Nanobody variants against a cyanobacterial Hpt domain-containing protein

The target was an Hpt domain-containing protein from Cyanobacteriota.

Target sequence: MAQNFDQEQLEQLAGGDKVFEKELLQMFVGDTENSLQQLATAINTDNQSAVQEVAHYIKGASANVGAVAMSSVAAQLETMAKTGNLGAAAQYLRQLQVLHQDVRRLAH

Starting nanobody, numbered sequentially along the chain: QVQLQESGGGLVQAGGSLRLSCTTSGFTFSNYLMSWFRQAPGEEREFVGAIVLSNGNTYYADSVKGRFTISRDNAKNTFYLQMNSLKTEDTAVYYCAALPFGYGPPEDLMYWGQGTQVTVSS

Structure prediction before any mutation:
Amino acid sequence: MAQNFDQEQLEQLAGGDKVFEKELLQMFVGDTENSLQQLATAINTDNQSAVQEVAHYIKGASANVGAVAMSSVAAQLETMAKTGNLGAAAQYLRQLQVLHQDVRRLAH
Amino acid sequence: QVQLQESGGGLVQAGGSLRLSCTTSGFTFSNYLMSWFRQAPGEEREFVGAIVLSNGNTYYADSVKGRFTISRDNAKNTFYLQMNSLKTEDTAVYYCAALPFGYGPPEDLMYWGQGTQVTVSS
């Protein structure tokens, strides 16, 4: 769990306010739930450019809140999508879904 | 491209008030976290406060609670930092920043203004 998150990054962004840290994580969780649904649709329709765009977005949003494991997986998916190979995309989506649930627990 | 421009800084006597503005343009996401930070010479940047645009919730550092208020004017694409009961330790360059949330095109995710100087004299 600690290796999946950069708590210092989240604390810096929220100015050390623990209530605000939770609000920021809750915003991220809700926003990312929508992004993961879009990612699933893009994968199911073999839409390479949509996979690349949504993966790029998840990478950045995750990095900002300190969800470094999610950011890393999203970066790998983005790189794969750039090559046009979506063969493992569903596996990356499942990894992101698991990590998203981990962040949801932290935001509770 | 997201652009942020602070204004309203200046010299003010301790105990006085000042309102900073952050004019925004180029927002492409459905939501943003808008924040104020400040930095005094030789110090690290310090969080001052934030507003979540989708719901209007505000948050403040302990050092400014009760003295500073964040608000916004959606019609002018501007958000404000009202600073009351100013102290000499509030002297700093104040920055506004935007962190996008929601769905939008790929872009860099943290945007900063160029800053506005606030000097509080005793």

All structures and binding effects described here came from computation, and none was measured.

1. Y103N, in CDR3, was predicted to leave the complex about as stable as it was with the starting nanobody, which served as the first reference. Tyr103 had only grazed the target's Asp31 and Tyr57, and the smaller asparagine found no lasting partner. The binder shifted its pose, but the ring had apparently contributed little. The mutation was not kept.

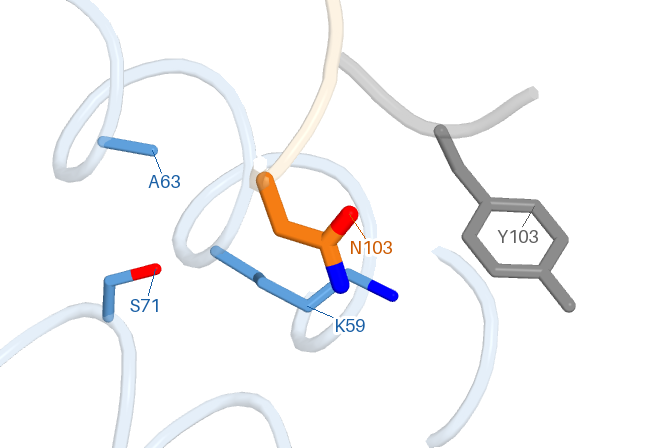
Y103N near target Lys59, Ala63 and Ser71, with the old binder laid onto the new pose, the old side chain in gray, the new one in orange and target residues in blue. Only one of the repeated predictions is pictured each time, with dashes for its possible hydrogen bonds; the discussion ignores those that don't recur across predictions.

2. Y59F, in CDR2, made no appreciable difference to predicted stability and was set aside. Tyr59 had rested against the target's Val19, Phe20 and Glu23 and hydrogen-bonded to Glu23. Phenylalanine, lacking the hydroxyl, lost that bond and the Val19 contact but still lay against the other two residues. In the binder's CDR3, Phe101 took over from Gly102 in making a backbone hydrogen bond to target Tyr57, and Leu109 reached target Ala63. The hydroxyl seemed dispensable in this setting.

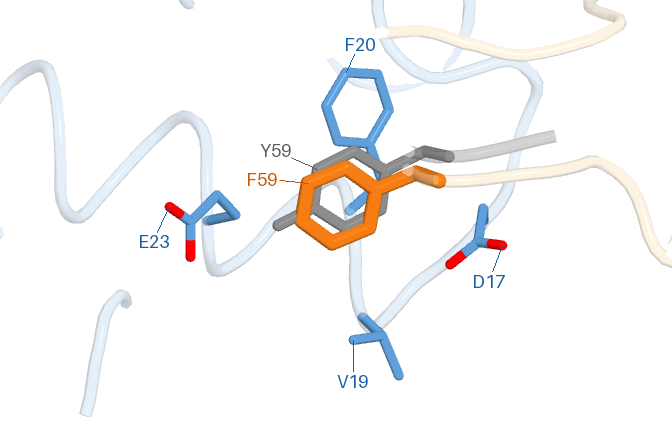
Y59F with target Asp17, Val19, Phe20 and Glu23.

3. The CDR3 mutation M110Y was predicted neither to stabilize nor to destabilize the complex. Where methionine had brushed the target's Leu13, tyrosine packed against it and hydrogen-bonded to its backbone. The backbone bond from binder Gly102 to target Tyr57 was lost, however, which may have offset the gain. Methionine stayed.

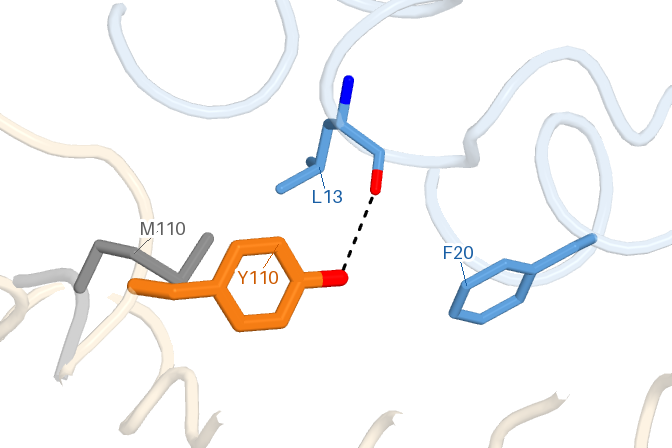
M110Y beside target Leu13 and Phe20, with the old binder superimposed on the new pose.

4. With F101E, also in CDR3, predicted stability stayed about level. Phenylalanine had covered a hydrophobic patch of target Leu24, Met27 and Val65, whereas the charged glutamate lay against target Tyr57. Binder Tyr32 gained a hydrogen bond to target Asp31, and binder Leu33 and Leu109 reached target Leu24 and Gln9, respectively. These additions may have compensated, although binder Tyr59 left target Val19 and Gly102 lost its backbone bond. The reference was unchanged.

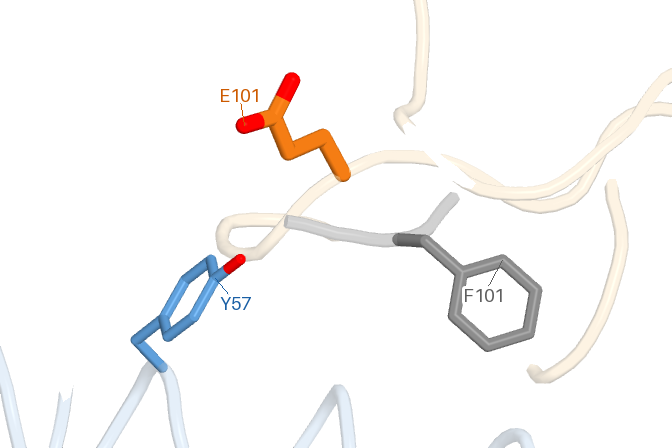
F101E and target Tyr57, with the old binder laid onto the new pose.

5. N57S, in CDR2, was predicted to be roughly neutral and was not carried forward. The shorter serine lost the hydrogen bond that Asn57 had made to target Glu23 and formed no steady contact in its place, while a few contacts elsewhere rearranged. Binder Asn55 and Tyr59 still bonded to that glutamate, which probably made a third donor expendable.

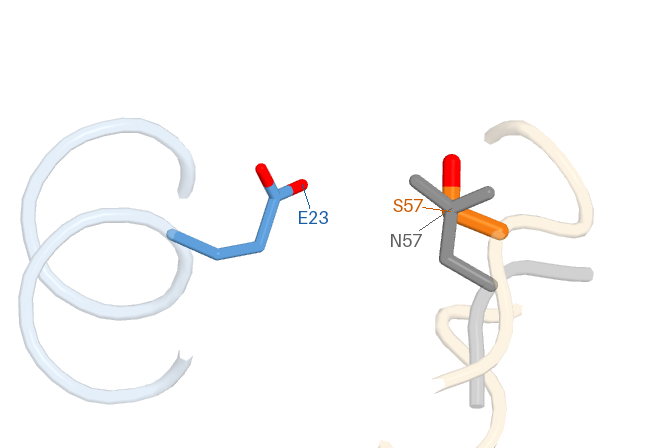
N57S with target Glu23.

6. L109N, in CDR3, was predicted to stabilize the complex greatly, and this variant became the reference. Leucine had lain against the target's Gly60 and Asn64. Asparagine fitted against target Tyr57, Gly60 and Ala61, and its backbone hydrogen-bonded to Asn64. Binder Phe101 also traded target Leu24 and Val65 for Asp31. Glycine and alanine leave a helix's backbone relatively exposed, so a compact polar amide plausibly suited this surface better than a branched hydrocarbon did.

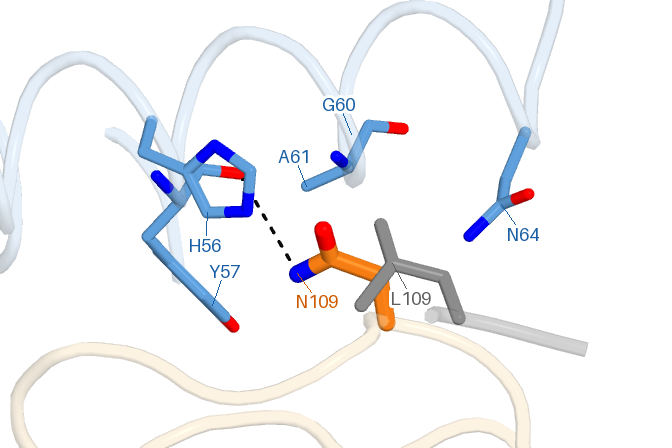
L109N among target His56, Tyr57, Gly60, Ala61 and Asn64.

7. P106K, in CDR3, was predicted to destabilize the complex and was dropped. In the new reference, Pro106 sat against the target's Glu53. Lysine might have paired with that acid, yet it held no steady contact. Binder Asn57 also lost its bond to target Glu23, and Asn109 came away from target Gly60. Proline restricts the backbone, so its removal may have loosened the loop.

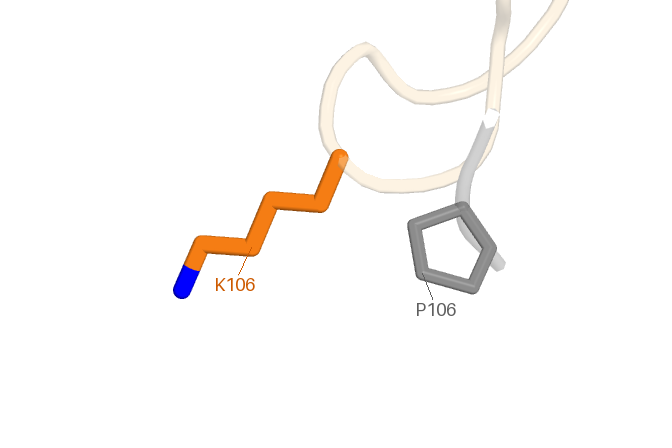
P106K with the old binder laid onto the new pose and no target residue near enough to be drawn.

8. A less stable complex was predicted for P105E, one position earlier in the loop. Pro105 had also touched target Glu53, but glutamate only skimmed target His56. The pose moved, costing the backbone bond that binder Gly102 made to target Asp31 in the reference, along with the contacts of binder Tyr59 with target Val19 and binder Asn109 with target Gly60. Repulsion between the new acid and Glu53 was a possible cause. Proline was retained.

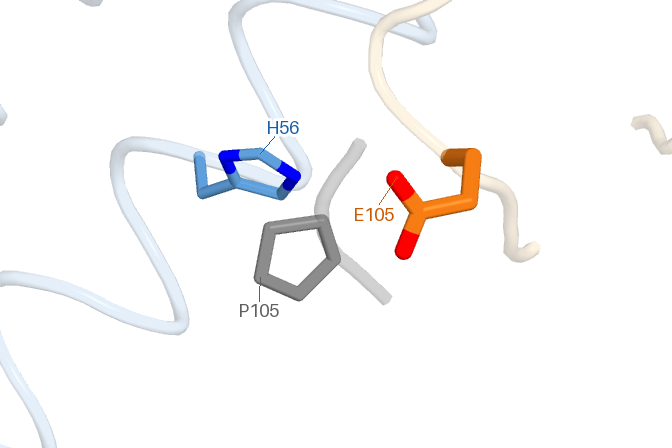
P105E near target His56, with the old binder superimposed on the new pose.

9. P106Q destabilized the modelled complex and was not kept. Glutamine lay against target Ala63 in place of the proline's contact with Glu53, and the binder shifted. Hydrogen bonds from binder Asn57 to target Glu23 and from binder Gly102 to target Asp31 disappeared, as did the packing of binder Leu99 against target Asn64. Since both a charged and a neutral replacement fared worse, the likely common cause was loss of the proline's hold on loop shape.

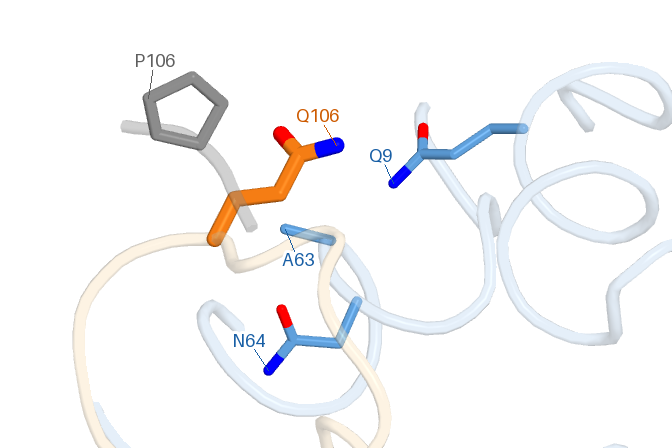
P106Q with target Gln9, Ala63 and Asn64, the old binder overlaid on the new pose.

10. For N57E, in CDR2, the prediction was a destabilized complex, so the reference stood. An amide that had hydrogen-bonded to target Glu23 gave way to a carboxylate close to that same acid, with no other contact changes. Serine had earlier given up the bond without penalty, which pointed to charge repulsion as the more likely cost.

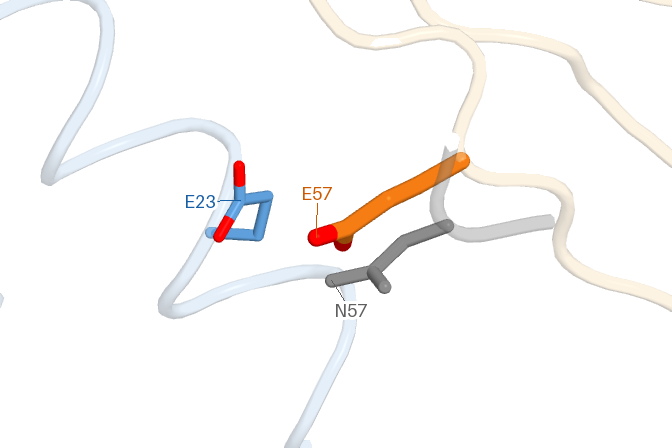
N57E beside target Glu23.

11. Y59L, in CDR2, was predicted to destabilize the complex severely and was discarded. Tyrosine had spanned the target's Val19, Phe20 and Glu23 and bonded to the last. The leucine variant could not be placed reliably on the target, so its contacts were unknown. Given the earlier tolerance of phenylalanine, the result suggested a need for a flat aromatic ring that hydrophobicity alone did not meet.

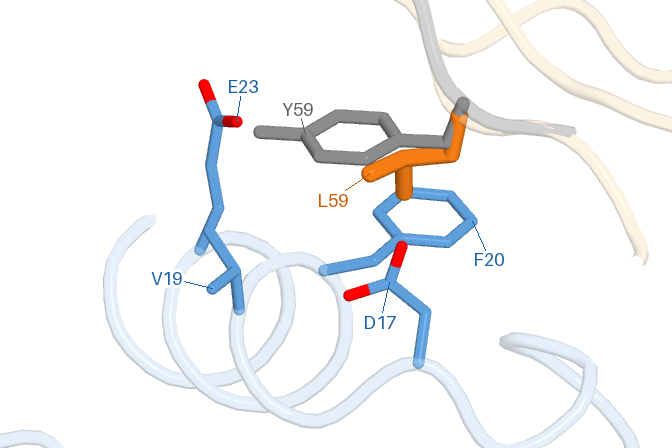
Y59L with target Asp17, Val19, Phe20 and Glu23, the variant laid onto the earlier design's pose.

12. The CDR1 mutation L33V was predicted to stabilize the complex, and it joined L109N in the reference. Leucine had contacted target Phe20, while valine, despite being smaller, touched both Phe20 and Met27. Its short, branched side chain may have let these hydrophobic surfaces settle together more closely. The gain came even though binder Tyr59 stopped packing against target Glu23 and binder Asn109 lost its backbone bond to target Asn64.

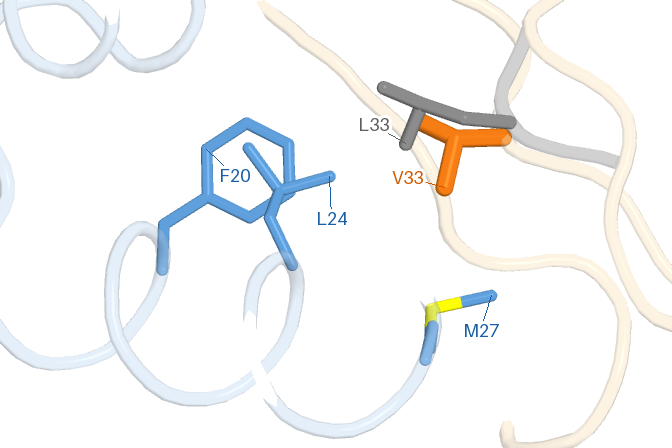
L33V with target Phe20, Leu24 and Met27.

13. M110Y, now made alongside L33V and L109N, strongly destabilized the predicted complex and was rejected. Both side chains lay against target Leu13, but this time tyrosine added no hydrogen bond. Binder Tyr59 regained its packing with target Glu23, while CDR3 lost three interactions: Gly102 with target Asp31, Pro106 with target Glu53, and a bond from Asn109 to the backbone of target Tyr57. The bulky ring, tolerated in the starting nanobody, seemed to disturb the loop as it now sat.

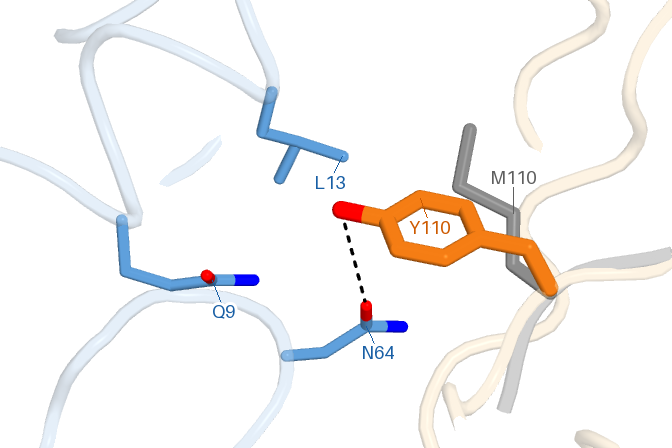
M110Y near target Gln9, Leu13 and Asn64, with the old binder laid onto the new pose.

14. P105S left predicted stability essentially unchanged and was not adopted. In this reference the CDR3 proline had no lasting target contact, and neither did serine. Binder Gly102 gained a backbone bond to target Tyr57, while Asn109 lost its hold on that tyrosine and Pro106 left target Glu53. Position 105 thus appeared not to require proline, consistent with the earlier penalty having come from glutamate itself.

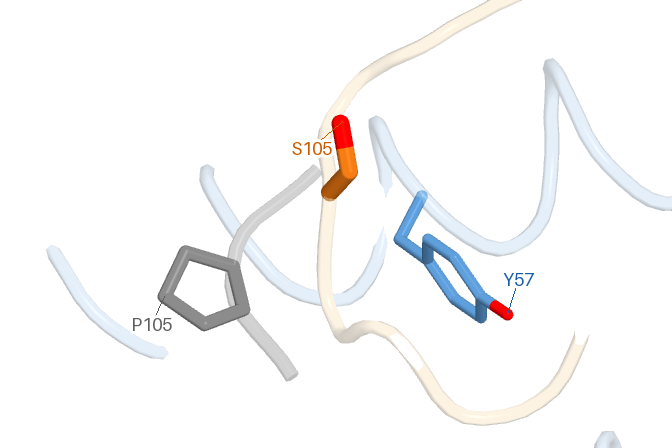
P105S and target Tyr57, with the old binder overlaid on the new pose.

15. F101Y, which added a hydroxyl to a CDR3 ring, was predicted to destabilize the complex. Phe101 had nestled among target Leu24, Met27, Phe28 and Asp31. Tyrosine kept all but Leu24, and binder Asn109 lost both its bond to the backbone of target Tyr57 and its contact with Gly60. Because glutamate had been tolerated here in the starting nanobody, poor fit in this particular reference was a likelier explanation than polarity alone. Phenylalanine remained.

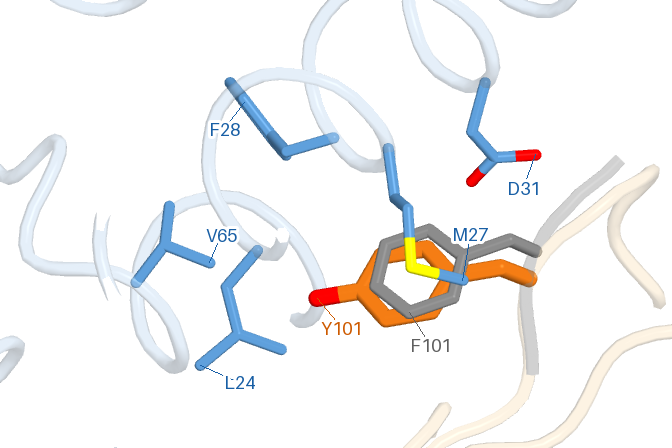
F101Y among target Leu24, Met27, Phe28, Asp31 and Val65.

16. Reversing a CDR3 charge with E107K had little effect on predicted stability, and the reference kept glutamate. Glu107 had made no steady contact. Lysine bonded through its backbone to target His56, and binder Asn109 recovered its backbone bond to target Asn64. Neither new bond used the lysine side chain, which suggested that charge at this position mattered little.

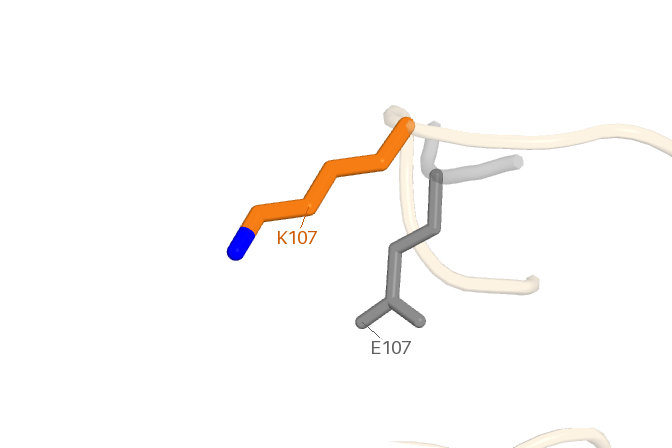
E107K, with no target residue close enough to be shown.

17. P100R, in CDR3, was predicted to stabilize the complex and was carried forward with L33V and L109N. Arginine, like proline before it, made only glancing contact with target Asp31 and Tyr57, so its own contacts did not explain the gain. Binder Gly102 added a backbone bond to target Tyr57, Glu107 replaced Pro106 against target Glu53 despite the like charges, and Met110 left target Leu13. Freeing the backbone from proline may have allowed the loop to settle differently.

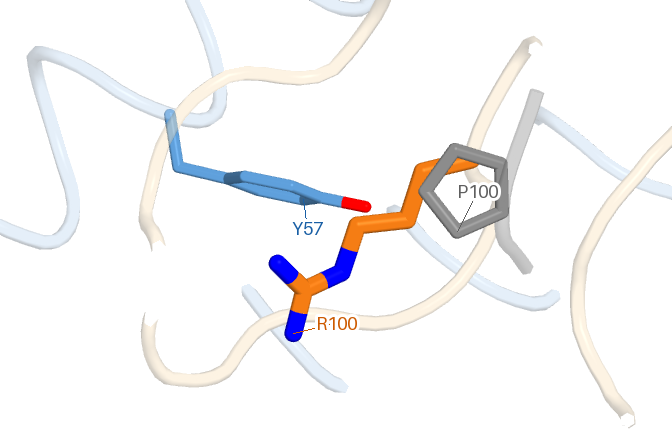
P100R with target Tyr57.

18. Y59L, repeated on this reference, brought a large predicted destabilization and was dropped. Leucine still touched target Phe20 and Glu23, but lacked the tyrosine's Val19 contact and its hydrogen bond to Glu23. The pose shifted, binder Phe47 moved from target Ala14 and Gly15 to Asp17, and binder Asn55 lost its bond to Glu23. New contacts from binder Leu99 and Phe101 to target Leu24 and Val65, respectively, did not make up the difference. The aromatic ring probably helped position this whole side of the nanobody.

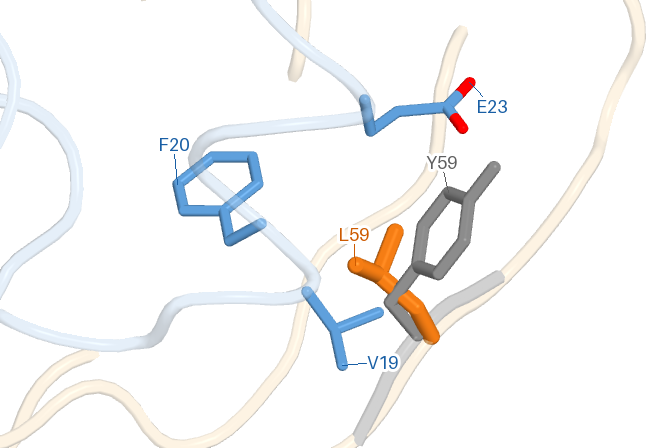
Y59L beside target Val19, Phe20 and Glu23, with the old binder superimposed on the new pose.

19. G102H, in CDR3, was predicted to leave stability much as it was, so glycine stayed. Histidine made the same backbone hydrogen bonds to target Asp31 and Tyr57. This position evidently worked through its main chain and had room for a side chain that added no contact.

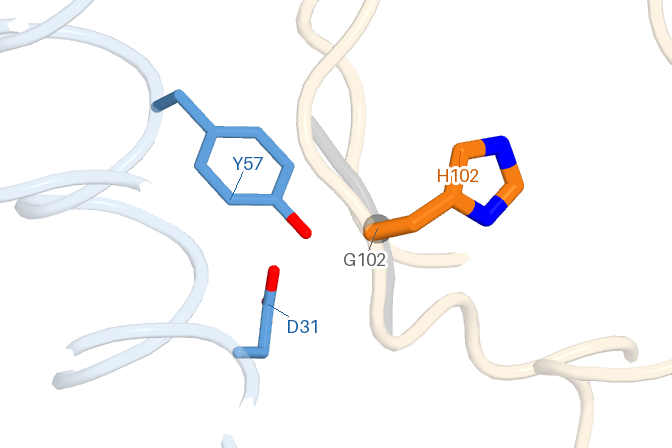
G102H with target Asp31 and Tyr57.

The best design overall carried L33V, P100R and L109N. Together they were predicted to stabilize the complex greatly relative to the start, and the interface was modelled with confidence.

Final nanobody: QVQLQESGGGLVQAGGSLRLSCTTSGFTFSNYVMSWFRQAPGEEREFVGAIVLSNGNTYYADSVKGRFTISRDNAKNTFYLQMNSLKTEDTAVYYCAALRFGYGPPEDNMYWGQGTQVTVSS

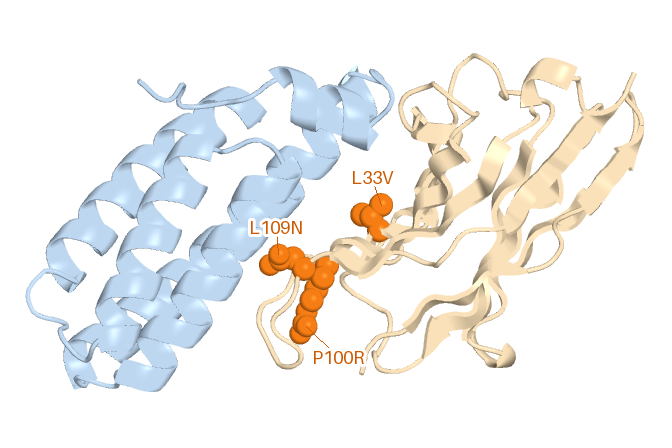
The whole final complex, with the target in pale blue, the binder in pale orange and the side chains changed by L33V, P100R and L109N as orange spheres.

The predictions favored a binder that covered the target's hydrophobic surface with closely fitting side chains and supplied neutral hydrogen-bonding groups around it. Target Phe20 was met by binder Val33, Phe47, Ala50 and Tyr59, target Met27 by binder Val33, Val52 and Phe101, and target Leu13 by binder Phe37 and Leu99. Among the binder positions varied here, 59 called for an aromatic ring, 33 did better with valine than leucine, and 101 did better with phenylalanine than tyrosine. Target Glu23 accepted hydrogen bonds from binder Asn55, Asn57 and Tyr59, though either of the last two bonds could be spared in the starting nanobody.

In CDR3, the largest predicted gain came from a small polar residue at 109, where asparagine ultimately lay over target Gly60 and bonded to the backbone of Tyr57 and Ala61. The main chain of binder residues 102 and 103 engaged target Asp31 and Tyr57, and Tyr103, marginal at the start, ended up against target Gln38, Val54 and Tyr57. The loop fared best with proline at 106 and arginine in place of proline at 100. The predictions disfavored leucine at binder position 59, glutamate at 57 or 105 near the target's acids, lysine or glutamine at 106, and tyrosine at 110 once Val33 and Asn109 were in place.